Engineer: The target is the RWD domain of the probable serine/threonine-protein kinase ifkC from Dictyostelium discoideum.

Target sequence: MELEALQAIFNDEFITMDPIIINRNMDTIIEGIKPIRESARFRITIKPYVGDDEKCFVSIYLVVGFPEKYPVVLPSIQVLVNKGLPQKKAIELEEKLIRESQGKIGNIMIFDLCEIAKDFLNEN

Starting minibinder: SPPDLSPEEQRESDILEVNAFLRIFGFPEERAFRVVADIIRRLAAGDPGTEEERRALDRLFADLLETAKKYELATDSIERLWRELQ

The predicted pose of the binder on its target:
């Protein structure tokens, strides 16, 4: 439901990825770590709001993983630079999105996070 | 247009991006950290490593490149860092 809406909104900027299953070989040194089972993983291209024919010099990818109980459990959220944004700023954005997600537990949230990311790109 | 990075700044940026790729493609955090630390050590020492270590690193970078291409991600950081490690 949320995935279908996101795909419709972002179209070719929405790319499905393989869900993650952590610890394929259960390392004995990492005892007590439970595997994460994801129901979905995808990336969305995020660009700032641009004026009419202005060229976009900045974009990032928002990489999202849904655990089985999402949105009751937080999603995996990662930021990857596509172009123009310094890596330090990408880390700042990622940390901001993770903090924002904590206040949205129990609700679908990805479009809201995309909007926050776009605002961040417009300011930086 | 963005400002030009010094060679050292570019390397640091590329290392951070490769670390992000490792996490995005499912490496556990500890393993990703060890890979990045190994890359930094070899670059700092100018040490090509053993033949076995070089093959393992080449396989890793080839897998990163292939996976990044699969997901239509920019590959410049992978390619630059891989070239430095040759």

Analyst: All structures and effects here are predicted, not measured, and real binding may differ.

Engineer: What does E17Q do? In the binder's first helix, Glu17 hydrogen-bonds to target Gln87.

Analyst: Predicted affinity increases greatly, making this the running best. Gln17 keeps that bond, rests against target Leu80 and bonds to the backbone of target Val81. The likely reason is that an amide, unlike a carboxylate, can donate a hydrogen bond to a backbone carbonyl.

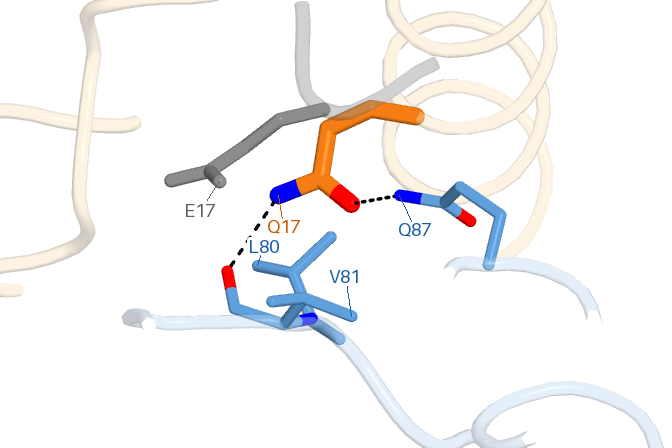
E17Q, with the old side chain gray, the new one orange, and target Leu80, Val81 and Gln87 blue. Dashes in these pictures mark polar contacts in a single prediction; a bond that most other predictions lack is treated as absent in the text.

Engineer: And S13R? One turn earlier, Ser13 grazes target Gln87.

Analyst: It scores far below the running best. No reliable binding pose emerges, so contacts can't explain the loss, though arginine may be too bulky here.

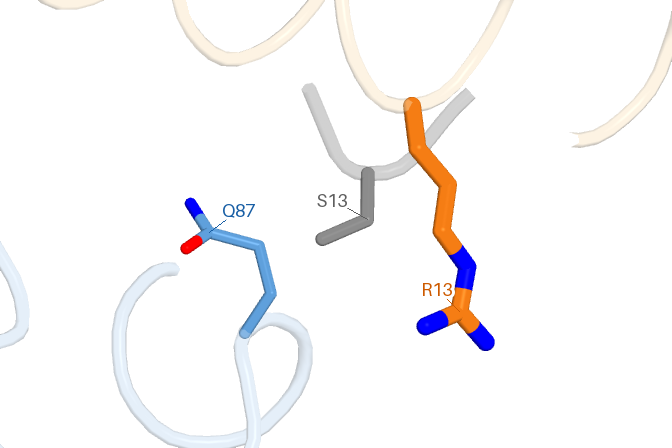
S13R beside target Gln87.

Engineer: What about Q17L with L73I? Gln17 meets target Leu80, Val81 and Gln87, while Leu73, in a binder loop, lies against target Arg43, Tyr61 and Leu80.

Analyst: Computed binding goes down sharply, and the binder's placement is uncertain. Losing glutamine's hydrogen bonds is a plausible cause, but neither mutation is isolated.

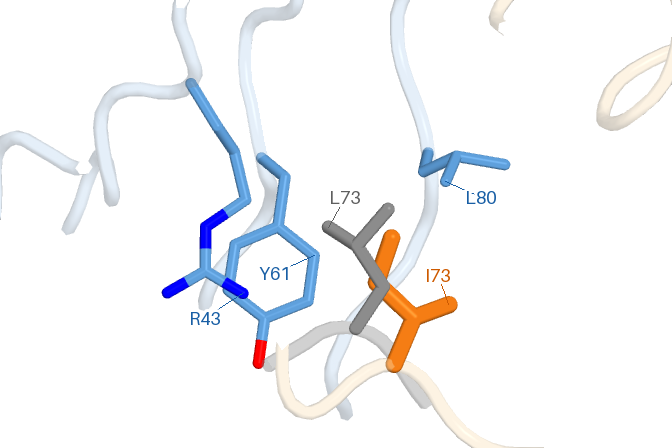
L73I with target Arg43, Tyr61 and Leu80.

Engineer: Suppose Q17L and L73I come with S13E and F27I? Ser13 brushes target Gln87, and binder loop residue Phe27 has no stable partner.

Analyst: That is predicted to be very damaging. Glu13 bonds to target Gln87's backbone, and Ile27 reaches target Met26, Asp27 and Ile30. But Leu17 keeps only target Leu80, and Ile73 loses target Arg43. The new contacts apparently can't make up for the old ones.

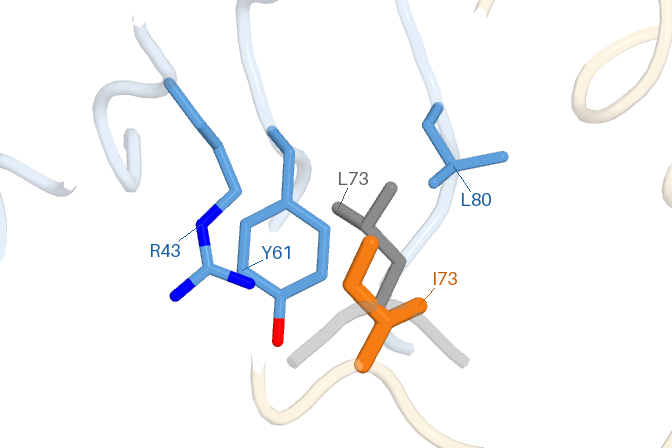
L73I near target Arg43, Tyr61 and Leu80.

Engineer: How does L73I fare with L16Q, N19F and F25Q? In the first helix, Leu16 touches target Gln87 and Asn19 has no lasting contact. Loop residue Phe25 meets target Met17.

Analyst: The set is predicted to be tolerated, with no real gain, so it isn't kept. In a shifted pose, Gln16 still touches target Gln87, Phe19 stays unengaged, Gln25 skims target Ile20, and Ile73 contacts target Tyr61 and Leu80. Tolerance of Ile73 here points toward Q17L as the earlier problem.

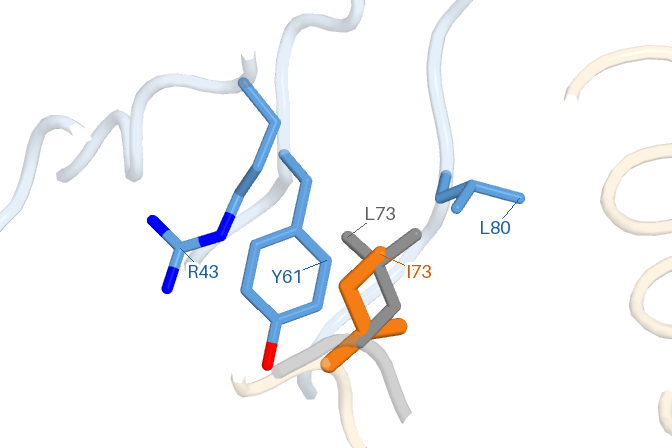
L73I alongside target Arg43, Tyr61 and Leu80.

Engineer: What of S13T, Q17P, G26M and L73W? Binder Ser13 and Gln17 face target Gln87, Leu73 sits on the patch around target Tyr61, and loop residue Gly26 has no regular partner.

Analyst: Predicted affinity decreases steeply, with no dependable pose. Proline removes the amide and may distort the helix, though the other mutations could contribute.

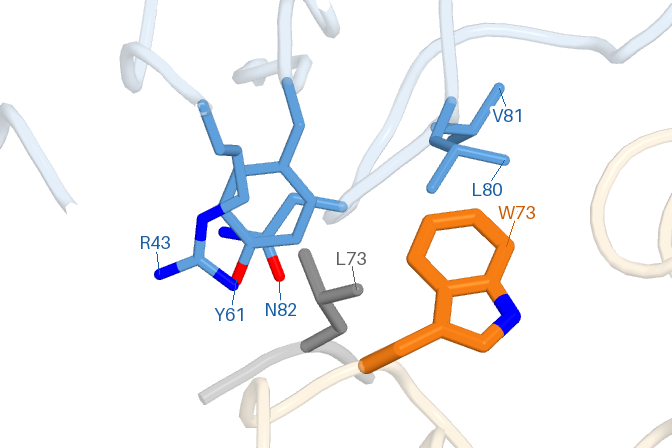
L73W with target Arg43, Tyr61, Leu80, Val81 and Asn82.

Engineer: And I24E with A74R? Ile24, in the first helix, nestles against target Val63, Gln78 and Leu80. The backbone of loop residue Ala74 bonds to target Tyr61.

Analyst: This mutant scores far below the running best and can't be placed reliably. Burying glutamate against valine and leucine is probably costly, but Arg74 may share the blame.

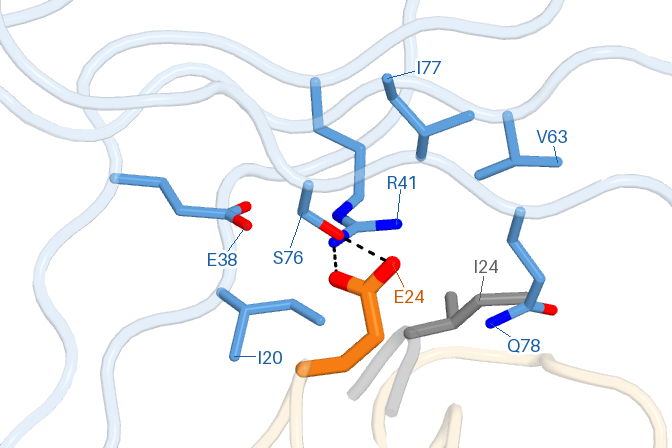
I24E amid target residues including Arg41, Val63 and Gln78.

Engineer: What happens with A32N, I39M, A56M and Y71N, in the second and third helices? Only Tyr71 consistently engages the target, at Met17, Asp18 and Arg43.

Analyst: Computed binding is about unchanged, and the running best still carries only E17Q. The pose moves, Asn32 meets target Ile29, and neither methionine finds a partner. Asn71 keeps just its backbone bond to target Arg43. A new salt bridge from binder Glu29 to target Arg24 may help offset the loss.

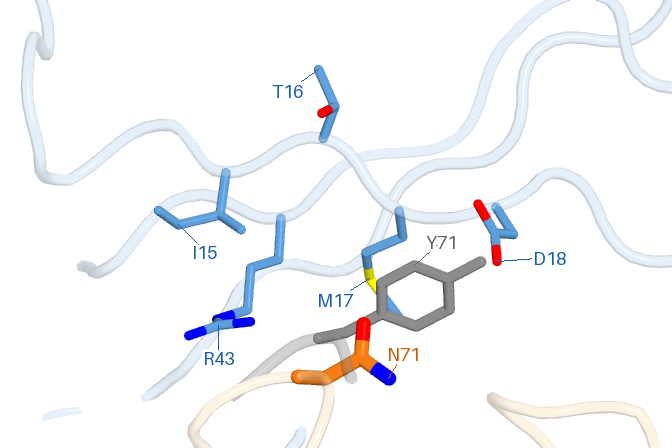
Y71N with target Ile15, Thr16, Met17, Asp18 and Arg43.

Engineer: How about F21L, D47E, E72G and L73F? In the first helix, Phe21 touches target Leu80. In the loops, Asp47 is unengaged, Glu72 contacts target Ile15, Arg43 and Tyr61, and Leu73 contacts target Arg43, Tyr61 and Leu80.

Analyst: It scores slightly above the running best, and all four mutations carry forward. The binder shifts, with Leu21 still on target Leu80, Glu47 free, and Gly72's backbone bonded to target Arg43. Phe73 adds target Met17 and Val63 to leucine's contacts. Its ring may cover that patch better, though its contribution isn't isolated.

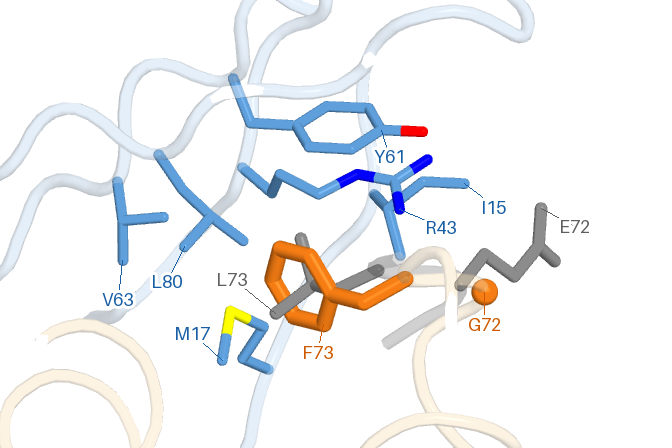
L73F and E72G with target Ile15, Met17, Arg43, Tyr61, Val63 and Leu80.

Engineer: And E29D with L65A? Neither loop residue Glu29 nor third-helix Leu65 holds a steady contact.

Analyst: The pair is predicted to be advantageous and joins the running best. Asp29 only skims target Gly32, Ile33 and Lys34, and Ala65 stays unengaged, so direct contacts explain little. The gain may come from a changed pose, in which binder Leu16 reaches target Ile91, binder Arg23 meets target Gln78, and binder Gly26 bonds backbone to backbone with target Asn23.

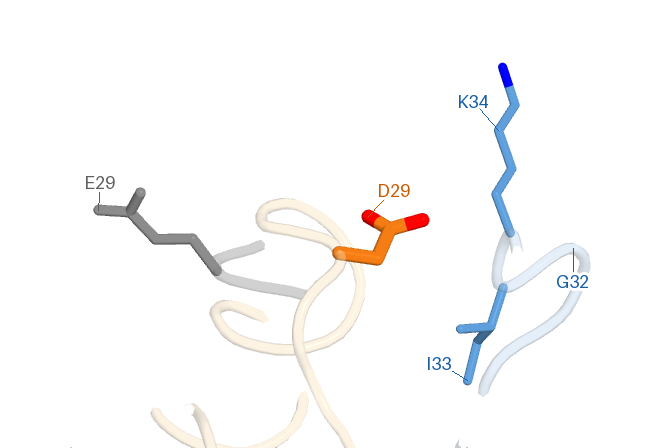
E29D near target Gly32, Ile33 and Lys34, with the old binder laid onto the new pose.

Engineer: What about L16Q, E52T, R59T and Y71N? Leu16 touches target Gln87 and Ile91. In the third helix, Glu52 contacts target Thr28 and Ile29, Arg59 target Asn25, and Tyr71 target Met17, Asp18 and Arg43.

Analyst: Computed binding goes down a long way. Gln16 loses target Ile91, the threonines lose the hydrogen bonds to target Thr28 and Asn25, and Asn71 retains only target Arg43. These losses probably add up.

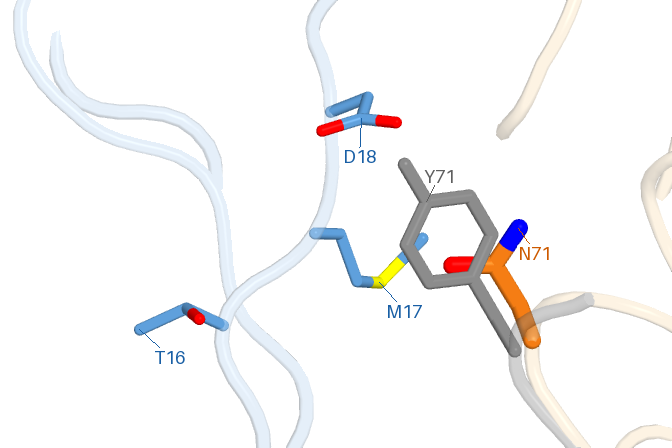
Y71N beside target Thr16, Met17 and Asp18.

Engineer: And R59Q alone? Arg59 leans on target Asn25 and bonds to its backbone.

Analyst: Predicted affinity decreases. Gln59 still touches that residue, but the hydrogen bond disappears, as does binder Gly26's bond to target Asn23. Glutamine, like threonine, may lack the necessary reach.

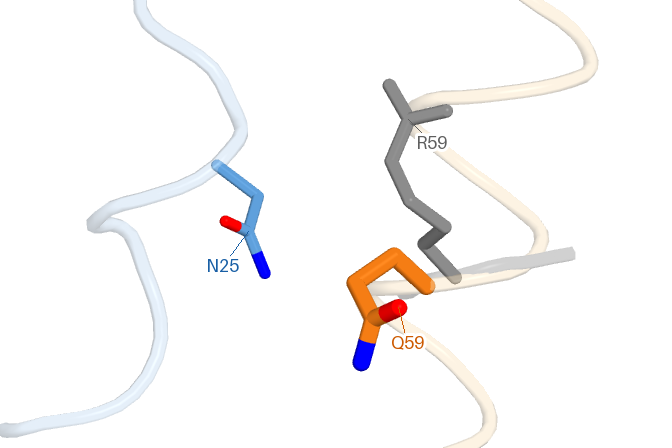
R59Q next to target Asn25.

Engineer: What do D4N and A37S do? Neither loop residue Asp4 nor second-helix Ala37 has a persistent target contact.

Analyst: The mutant scores level with the running best and isn't kept. Both new side chains remain unengaged, which probably explains the small effect.

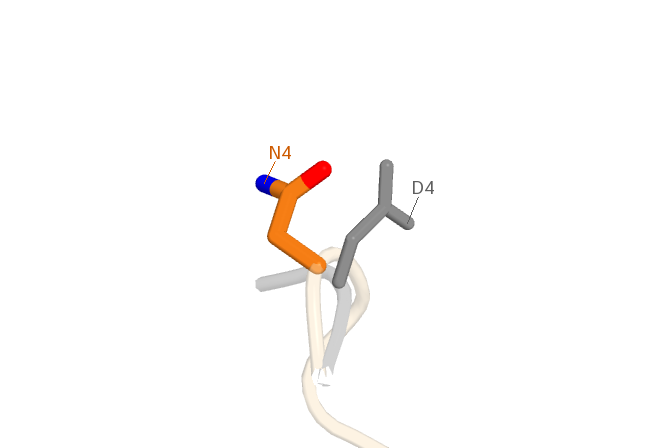
D4N, with no target residue close enough to draw.

Engineer: How about F27R with R41E? Phe27 now rests on target Asn23 and Met26, while the binder's own Arg41, in the second helix, has no stable partner.

Analyst: They are predicted to be damaging. The pose changes, and Arg27 touches target Ile36 and forms a salt bridge with target Glu38, but lies near target Arg41. Charge repulsion and lost aromatic packing may outweigh the bridge, although R41E could also matter.

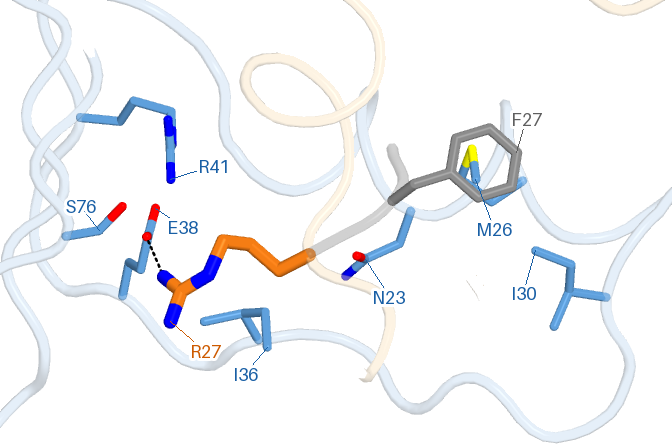
F27R among target residues including Asn23, Met26, Ile36, Glu38 and Arg41.

Engineer: And A32W? In the second helix, Ala32 now tucks against target Ile30 and Ile33.

Analyst: Computed binding goes down. Trp32 finds no lasting contact and the binder moves, suggesting that the ring doesn't fit where alanine does.

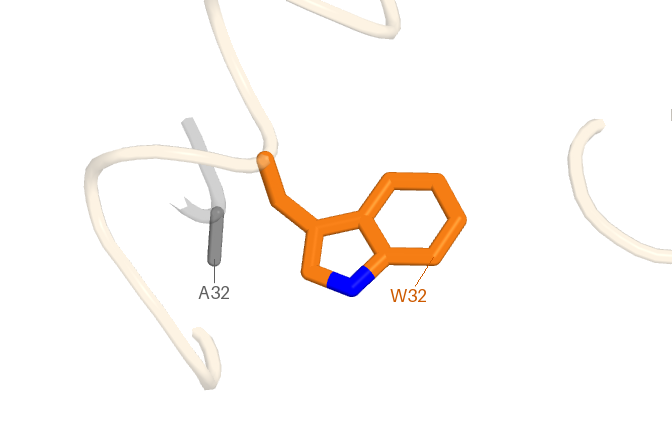
A32W, with the old binder laid onto the new pose and no target residue close enough to draw.

Engineer: Which design is best overall?

Analyst: The one carrying E17Q, F21L, E29D, D47E, L65A, E72G and L73F. It scores far above the start, with a confidently predicted interface.

Final sequence: SPPDLSPEEQRESDILQVNALLRIFGFPDERAFRVVADIIRRLAAGEPGTEEERRALDRLFADLAETAKKYGFATDSIERLWRELQ

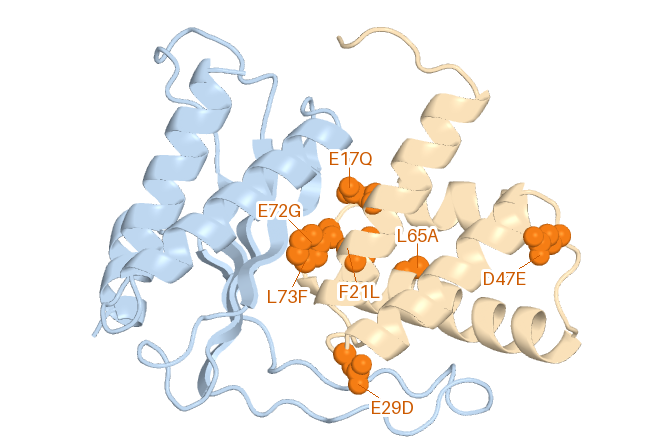
The final complex, with the target pale blue, the binder pale orange and side chains that differ from the start as orange spheres.

Engineer: What does this target want from a binder?

Analyst: The predictions most clearly favor glutamine at binder position 17, bonding to target Val81 and Gln87. They also appear to favor hydrophobic side chains at 21, 24 and 73 around target Leu80, and leucine at 16 against target Ile91, though that evidence comes from combined mutations.

Along the target loop from Asn23 to Ile33, they favor arginine at binder position 59, a small residue at 32 and probably phenylalanine at 27. Binder Glu52 and Tyr71 add hydrogen bonds, although the tyrosine is replaceable in one combination.

Avoid arginine at 13, tryptophan at 32 and shortening Arg59. With less certainty, avoid leucine or proline at 17, glutamate at 24 and arginine at 27.